# Reshaping an antibody Fv against a tail terminator

The starting design was an antibody Fv modelled against a tail terminator protein, with its loops spread across helices and neighbouring loops of the target.

Target sequence: MSVDPADLVSSLAQHLDDLEFGFYRPTGPYPTDLDRPAVTLGKLPQNITSAVAINHYLTDPDVFTVEHNPLHLVQLLFREPGPDPRPVLRSERRAFRLLHTLTSGSWPGGVSPLSVTFSHAAPADPDDDGNWTKAANYHIRLNPGD

Starting design: VH: QVQLQESGPGLVKPSETLSLTCTVSGFSVSNYVWHWVRQAPGKGLEWLGVIRAVEDPKYNTPFTSRLTISVDTSKNQFSLKLSSVTAADTAVYYCARKDSGALGHWGQGTLVTVSS VL: EIVLTQSPDFQSVTPKEKVTITCRASQSRGSEYHWYQQKPDQSPKLLIKHATELESGIPSRFSGSGSGTDFTLTINSLEAEDAATYYCQQRLTRRNTFGQGTKLEIK

Backbone model:
Amino acid sequence: MSVDPADLVSSLAQHLDDLEFGFYRPTGPYPTDLDRPAVTLGKLPQNITSAVAINHYLTDPDVFTVEHNPLHLVQLLFREPGPDPRPVLRSERRAFRLLHTLTSGSWPGGVSPLSVTFSHAAPADPDDDGNWTKAANYHIRLNPGD
Amino acid sequence: QVQLQESGPGLVKPSETLSLTCTVSGFSVSNYVWHWVRQAPGKGLEWLGVIRAVEDPKYNTPFTSRLTISVDTSKNQFSLKLSSVTAADTAVYYCARKDSGALGHWGQGTLVTVSS
Amino acid sequence: EIVLTQSPDFQSVTPKEKVTITCRASQSRGSEYHWYQQKPDQSPKLLIKHATELESGIPSRFSGSGSGTDFTLTINSLEAEDAATYYCQQRLTRRNTFGQGTKLEIK
């Protein structure tokens, strides 16, 4: 039985927190005195400028037979304050250094990826509030039959 | 199964540098975040610092001028150096790994005594 | 800076009793509080994470509760092996904090 996408994104969010990239809270309001990016599911938070949102957008069942490793496609949307894109570029690069790996791992909630690979990213994009966003896409390969 | 093992000299002279190593088994040291915690005899737990994969370590504020934490990926180890020690630095030193927000894996601890 | 104050510092207890240990934080972190047990000459052992979640392998007589700044560890029907020092911990940050500890001894 494959990992539920909802469980996958929760597991990744907690993993990013365990790596001290950011702060993830499964439920309830986030503290206002964070010294690291907020890690959220789906949407960037309105009341915290430095953040990353995690979105699952595809499970690729057509790559191989049922005996192969399922592939999950996940987007990380970073936001950092301006006035220029350098802070958001650094945040994206920092996440890449922590996440991109060809070795297997063990994440909270019993998720065991075989690999986590950067796929591609969009250019940094300014917003009307003086912040910058940047989306980066990752491929997460899991064990079959999960 | 993750196993953590502290090692180093049990006795250090005042003003010298305390040096400890934590050997990690079962996981690559590069894939996780590693902590040092100490406990003076009869006292509570005191967090010292953390080292992340490819990032600079972070230290508890009182130790920022004396503490260095580093990683040796080829030996699957991370290390602690505390300079200019005094008797107040006598403690059991633990290495630990964070799991789901909490310190779920601990080494056995090693006593370091600072004495002339 | 978050300060964690445990109560009591020490308690002498009888087997089968219900025991309650409290942890008060100077600032709220929601449910980002954890409880550890430490027996003499042993490493700390995680009991409860996120205020209420029992760690795998921990007996069901242990439970956690609380919200805001006040958190409680409860041992229902204490056993002799539960003689230990208990620590609460606010989730690790750059200036991380453990409570001062609560020592339980068996009468």

All structures were computed, and each edit's effect was judged from the predicted interface, with nothing measured. Binder residues carry H: (heavy) or L: (light), target residues have no prefix, and numbering is sequential along each chain.

CDR-H1 lay against Leu19 and Ser106. In CDR-H2, H:Arg52 and H:Glu55 formed salt bridges with Glu20 and Arg94, respectively, while H:Val54 rested on Arg97. The CDR-H3 backbone hydrogen-bonded to Asp18. The light chain paired L:Arg29 with Asp33, L:Glu32 with Arg25 and L:Arg91 with Asp17.

## 1. H:Asn31 to Met, H:Glu55 to Ser

Changing H:Asn31 to Met and H:Glu55 to Ser gave a mutant that ranked far worse than the start and could not be placed reliably. The asparagine had only grazed the target, whereas the glutamate had paired with Arg94 and leaned on Leu98. Short, neutral serine cannot form that salt bridge, a plausible cause, although methionine may also have contributed.

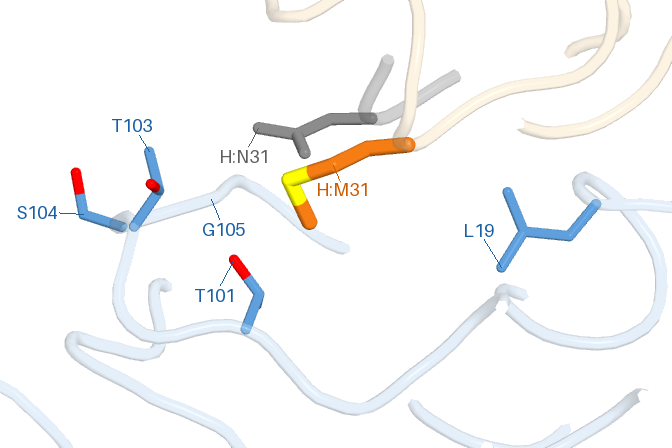
H:Asn31 to Met, with the old side chain gray, the new one orange, and target residues Leu19, Thr101, Thr103, Ser104 and Gly105 blue. Dashes in these pictures mark polar contacts in a single prediction; a bond that most other predictions lack is treated as absent in the text.

## 2. H:Tyr32 to Ser, H:Ser100 to Ile

The predicted effect of H:Tyr32 to Ser with H:Ser100 to Ile was strongly negative. H:Tyr32 had hydrogen-bonded to the Ser106 backbone, and the H:Ser100 backbone to Asp18. No dependable pose emerged, so the lost reach of tyrosine and crowding by branched isoleucine both remained possible explanations.

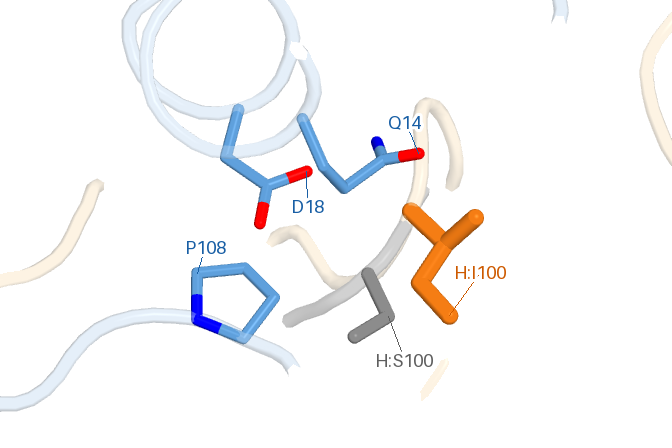
H:Ser100 to Ile, near Gln14, Asp18 and Pro108.

## 3. H:Val54 to Ala, L:Arg91 to Leu

With H:Val54 to Ala and L:Arg91 to Leu, the design ranked far worse, and its placement became uncertain. The arginine had paired with Asp17, lain against Phe23 and hydrogen-bonded to the Tyr24 backbone. Leucine can supply only the packing, and alanine offers Arg97 less surface than valine, so either edit could have hurt.

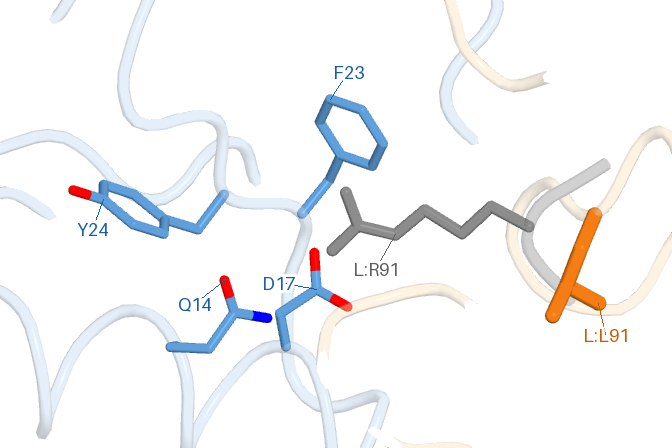
L:Arg91 to Leu, with Gln14, Asp17, Phe23 and Tyr24.

## 4. H:Asp99 to Glu

Lengthening H:Asp99 to Glu left the ranking about the same. The aspartate had sat near the like-charged Asp18, which glutamate only brushed. H:Val33 gained packing on Glu20 and H:Ser100 on Gln14, but H:Arg52 lost its bond to the Glu20 backbone. These shifts may have cancelled, and the start remained the best design so far.

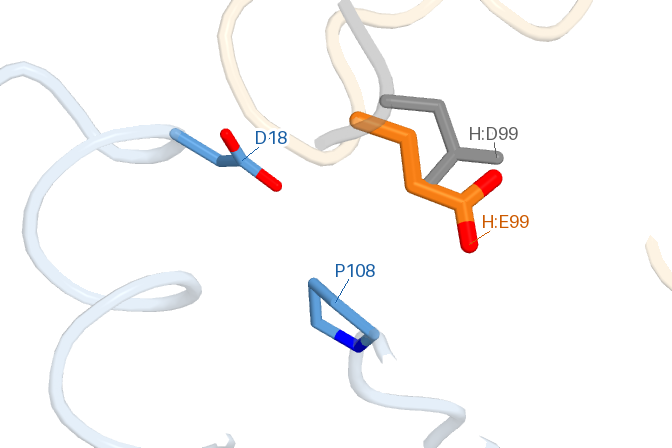
H:Asp99 to Glu, beside Asp18 and Pro108.

## 5. H:His35 to Asn, H:Val54 to Leu, H:Ser100 to Gly

The mutant combining H:His35 to Asn, H:Val54 to Leu and H:Ser100 to Gly ranked worse. The old residues had met Glu20 (faintly), Arg97 and Asp18, respectively. Leucine may have fitted poorly, or glycine loosened CDR-H3, but the modelled complex was too uncertain to tell.

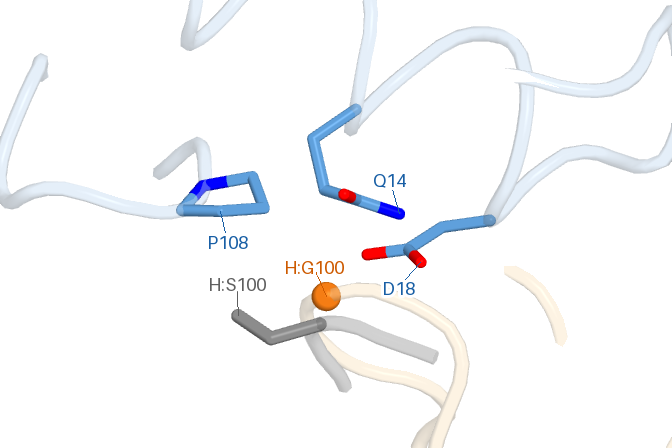
H:Ser100 to Gly, near Gln14, Asp18 and Pro108.

## 6. H:Val33 to Ala, H:Ser100 to Arg

Together, H:Val33 to Ala and H:Ser100 to Arg had a strongly positive predicted effect. Alanine still packed against Leu19, and H:Arg52 now did so too. H:Arg100 kept the backbone bond to Asp18 and extended onto Gln14 and Pro108. The smaller alanine may have eased the fit around Leu19 while arginine added surface, though their shares could not be separated. Both were carried forward in the best design so far.

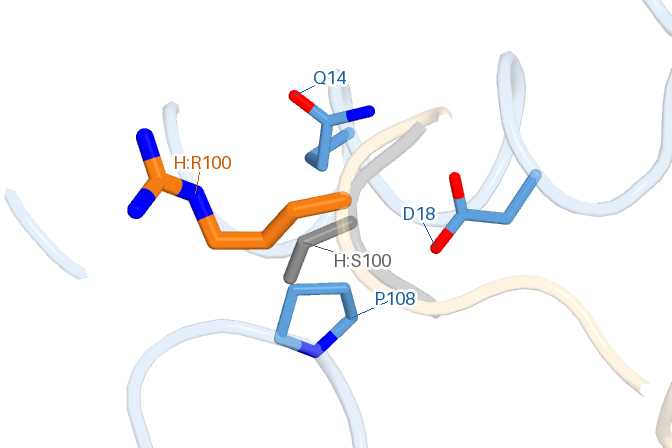
H:Ser100 to Arg, near Gln14, Asp18 and Pro108.

## 7. H:Phe27 to Tyr

The edit H:Phe27 to Tyr was essentially neutral and was not kept. Either ring rested on Ser106, and the added hydroxyl found no evident partner on the target.

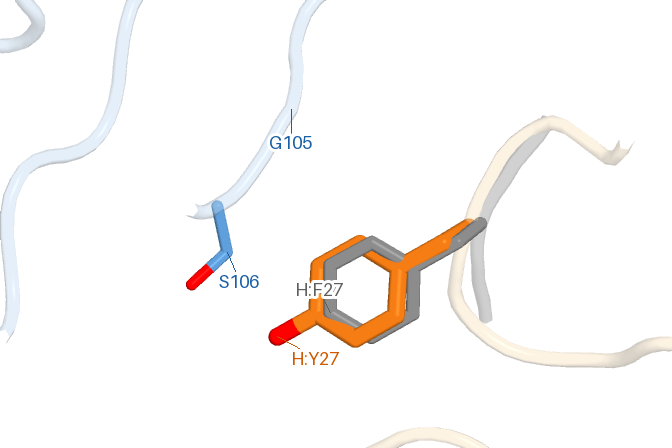
H:Phe27 to Tyr, beside Gly105 and Ser106.

## 8. H:Val54 to Gly, L:Leu92 to Lys

Pairing H:Val54 to Gly with L:Leu92 to Lys ranked far worse than the best design so far. Valine had covered Arg97 and Leu98, with a backbone hydrogen bond to Arg97, and glycine retained none of this. Lysine exchanged leucine's packing on Phe23 for contact with Pro31, a salt bridge to Asp33 and a backbone bond to Arg36. The new polar contacts apparently could not offset the lost nonpolar packing.

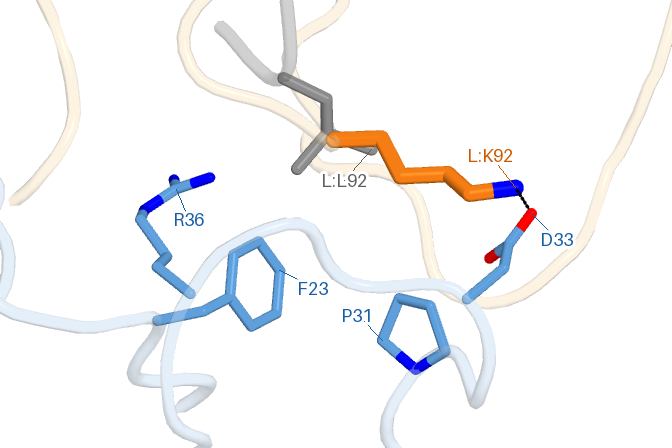
L:Leu92 to Lys, with Phe23, Pro31, Asp33 and Arg36.

## 9. H:Arg100 to Ser, L:Glu32 to Asp, L:Arg94 to Ile

The mutant carrying H:Arg100 to Ser, L:Glu32 to Asp and L:Arg94 to Ile ranked better, becoming the best design so far. Serine gave up Pro108 but held Gln14 and Asp18, and aspartate kept the Arg25 salt bridge with less packing. Where L:Arg94 had made no lasting contact, isoleucine packed against Glu20 and bonded through its backbone to Asp35. The L:Arg91 backbone also reached Arg36. Closer seating of CDR-L3 was a plausible explanation, though no edit was tested alone.

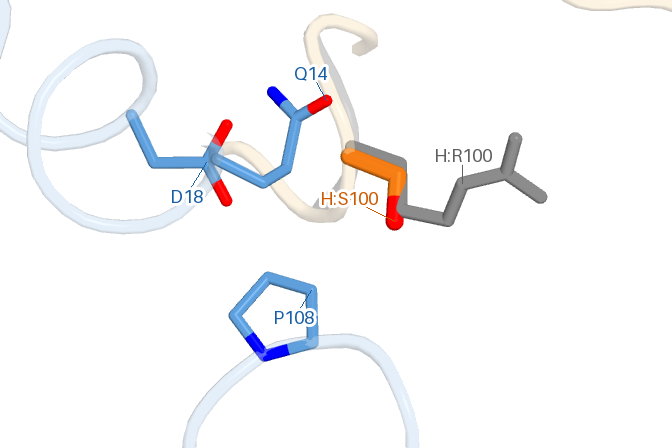
H:Arg100 to Ser, near Gln14, Asp18 and Pro108.

## 10. H:Arg52 to Asn, H:Asp99 to Glu, L:Ser31 to Lys

The ranking hardly moved with H:Arg52 to Asn, H:Asp99 to Glu and L:Ser31 to Lys. Asparagine preserved the Leu19 backbone bond and Leu98 packing, shedding both the Glu20 contact and a positive charge near Arg94. The other new side chains scarcely engaged the target. H:Lys98 gained a salt bridge to Asp17 while H:Asn31 lost its bonds to Thr101 and Thr103, perhaps an even trade. None of the edits was retained.

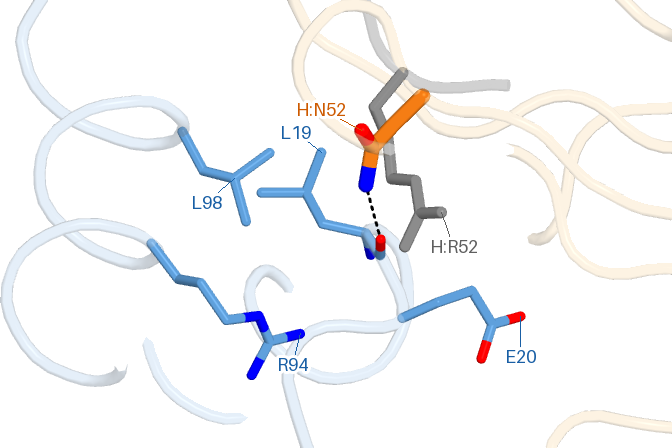
H:Arg52 to Asn, among Leu19, Glu20, Arg94 and Leu98.

## 11. L:Tyr33 to Leu

Switching L:Tyr33 to Leu had no clear predicted effect, and tyrosine stayed. Neither residue touched the target consistently, which probably explained the indifference.

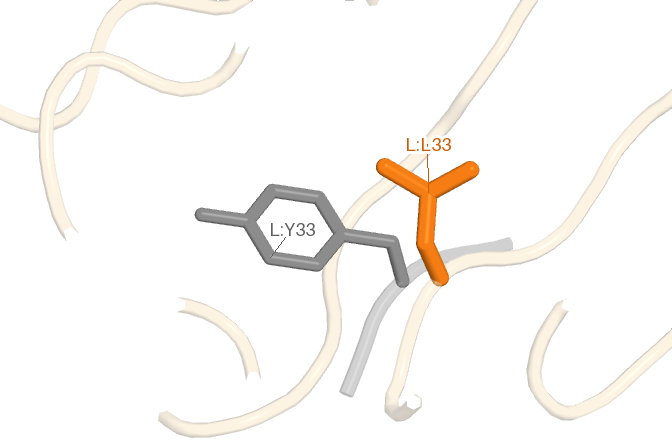
L:Tyr33 to Leu, with no target residue close enough to draw.

## 12. H:Asp56 to Pro

The H:Asp56 to Pro mutant ranked about level with the best design so far and was set aside. This position made no stable target contact before or after, and CDR-H2 seemed to tolerate proline's rigidity there.

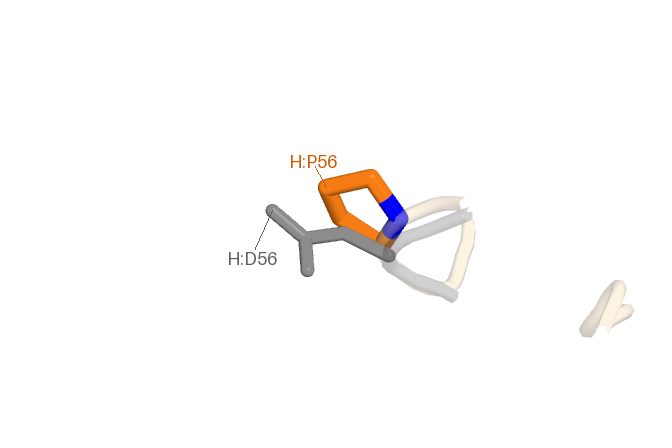
H:Asp56 to Pro, with no target residue within drawing range.

## 13. H:Asn31 to Ser, H:Val54 to Pro, L:Arg29 to Phe

Combining H:Asn31 to Ser, H:Val54 to Pro and L:Arg29 to Phe was roughly neutral. Serine lost the hydrogen bonds to Thr101, Thr103 and Ser104, and proline retained only the packing on Arg97. Phenylalanine replaced the Asp33 salt bridge with a backbone bond to Arg25. Either the lost contacts mattered little or light-chain gains masked their cost. The edits went no further.

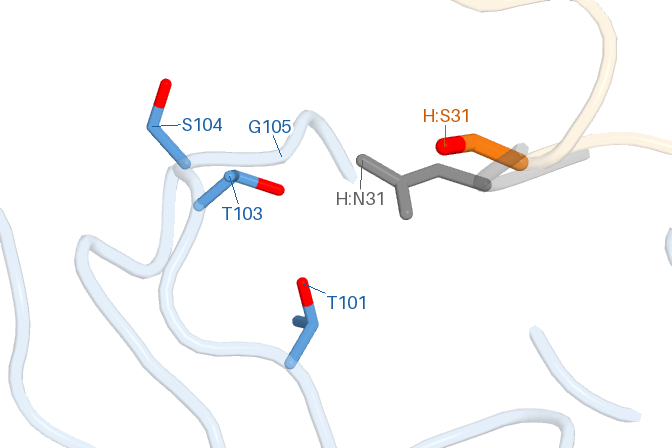
H:Asn31 to Ser, with Thr101, Thr103, Ser104 and Gly105.

## 14. H:Arg52 to Asn, H:Asp99 to Glu, L:Thr93 to Ser

A mutant with H:Arg52 to Asn, H:Asp99 to Glu and L:Thr93 to Ser ranked about the same and was not adopted. The heavy-chain edits behaved much as in mutant 10, and serine lost only glancing contact with Asp35 and Arg36. This again suggested that H:52 needed no positive charge to hold the Leu19 backbone.

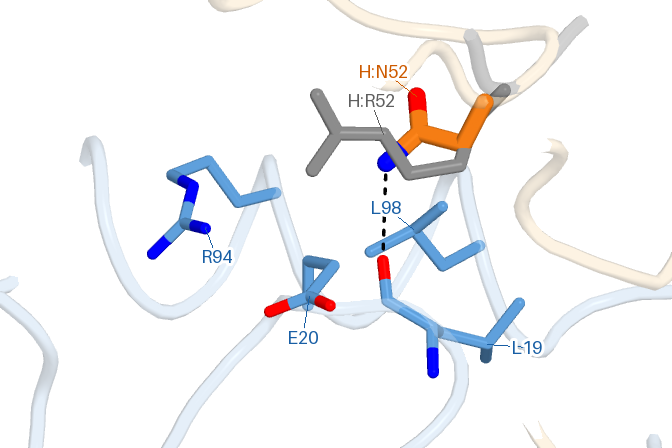
H:Arg52 to Asn, with Leu19, Glu20, Arg94 and Leu98.

## 15. L:Arg29 to Ile

The predicted effect of L:Arg29 to Ile was positive, making this the best design so far. The Asp33 salt bridge disappeared, and isoleucine merely skimmed Arg25. Elsewhere, L:Asp32 gained packing on Phe23, L:Ile94 on Asp35 and H:Phe27 on Gly105. Isoleucine's own contacts did not explain the gain, but releasing Asp33 may have let the loops settle differently.

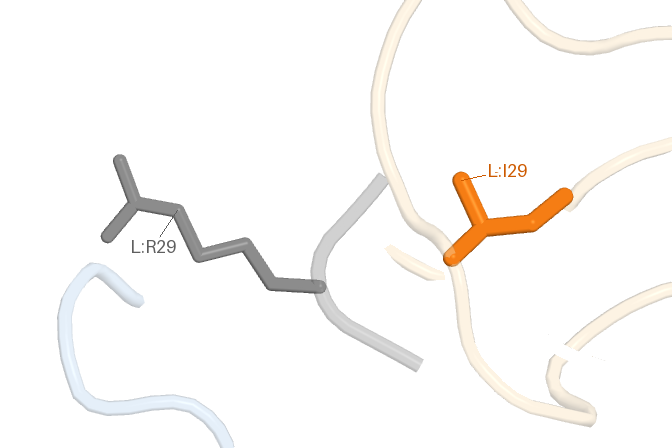
L:Arg29 to Ile, with the old binder laid onto the new pose and no target residue near enough to draw.

## 16. H:Ser100 to Leu, L:Asp32 to Tyr

With H:Ser100 to Leu and L:Asp32 to Tyr, the design ranked worse. Leucine added contact with Pro108, and tyrosine spread over Phe23, Arg25 and Pro31, but the Arg25 salt bridge gave way to a hydrogen bond. H:Asn31 also lost its bonds to Thr101 and Thr103. The extra bulk seemingly did not repay these polar losses.

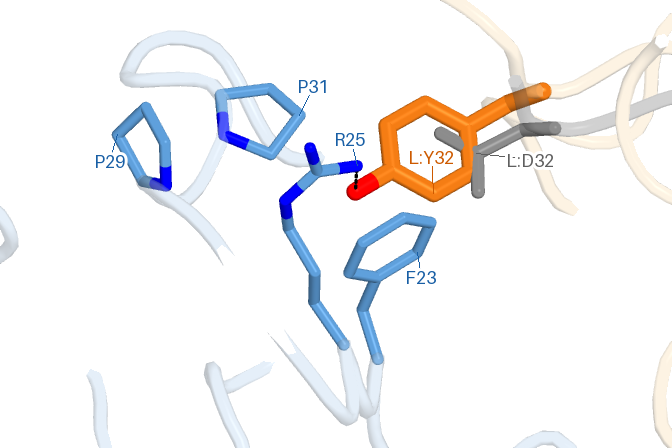
L:Asp32 to Tyr, with Phe23, Arg25, Pro29 and Pro31.

## The final design and what the target wants

Mutant 15 was the best overall, ranking far better than the start with a confidently predicted interface. It carried H:Val33 to Ala, L:Arg29 to Ile, L:Glu32 to Asp and L:Arg94 to Ile.

Final design: VH: QVQLQESGPGLVKPSETLSLTCTVSGFSVSNYAWHWVRQAPGKGLEWLGVIRAVEDPKYNTPFTSRLTISVDTSKNQFSLKLSSVTAADTAVYYCARKDSGALGHWGQGTLVTVSS VL: EIVLTQSPDFQSVTPKEKVTITCRASQSIGSDYHWYQQKPDQSPKLLIKHATELESGIPSRFSGSGSGTDFTLTINSLEAEDAATYYCQQRLTIRNTFGQGTKLEIK

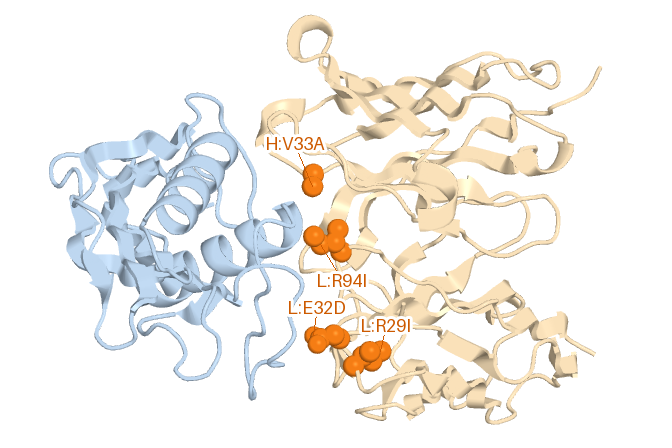
The whole final complex, with the target pale blue, the binder pale orange and side chains that differ from the start as orange spheres.

In the heavy chain, the predictions favored a small residue at H:33 against Leu19, valine at H:54 over Arg97 and Leu98, and an acid at H:55 facing Arg94. The leading designs also kept H:Tyr32 bonded to Ser106 and the CDR-H3 backbone on Asp18, where serine sufficed at H:100. In the light chain, they favored an acid at L:32 for Arg25, arginine at L:91 for Asp17, leucine at L:92 on Phe23, and isoleucine at L:29 and L:94.

Changes to avoid included shrinking H:54 to alanine or glycine, removing the H:32 ring, and neutralizing H:55, L:32 or L:91, although each was tested only alongside another edit. A salt bridge to Asp33 appeared dispensable, and added bulk or new charge pairs did not reliably improve the predicted interface.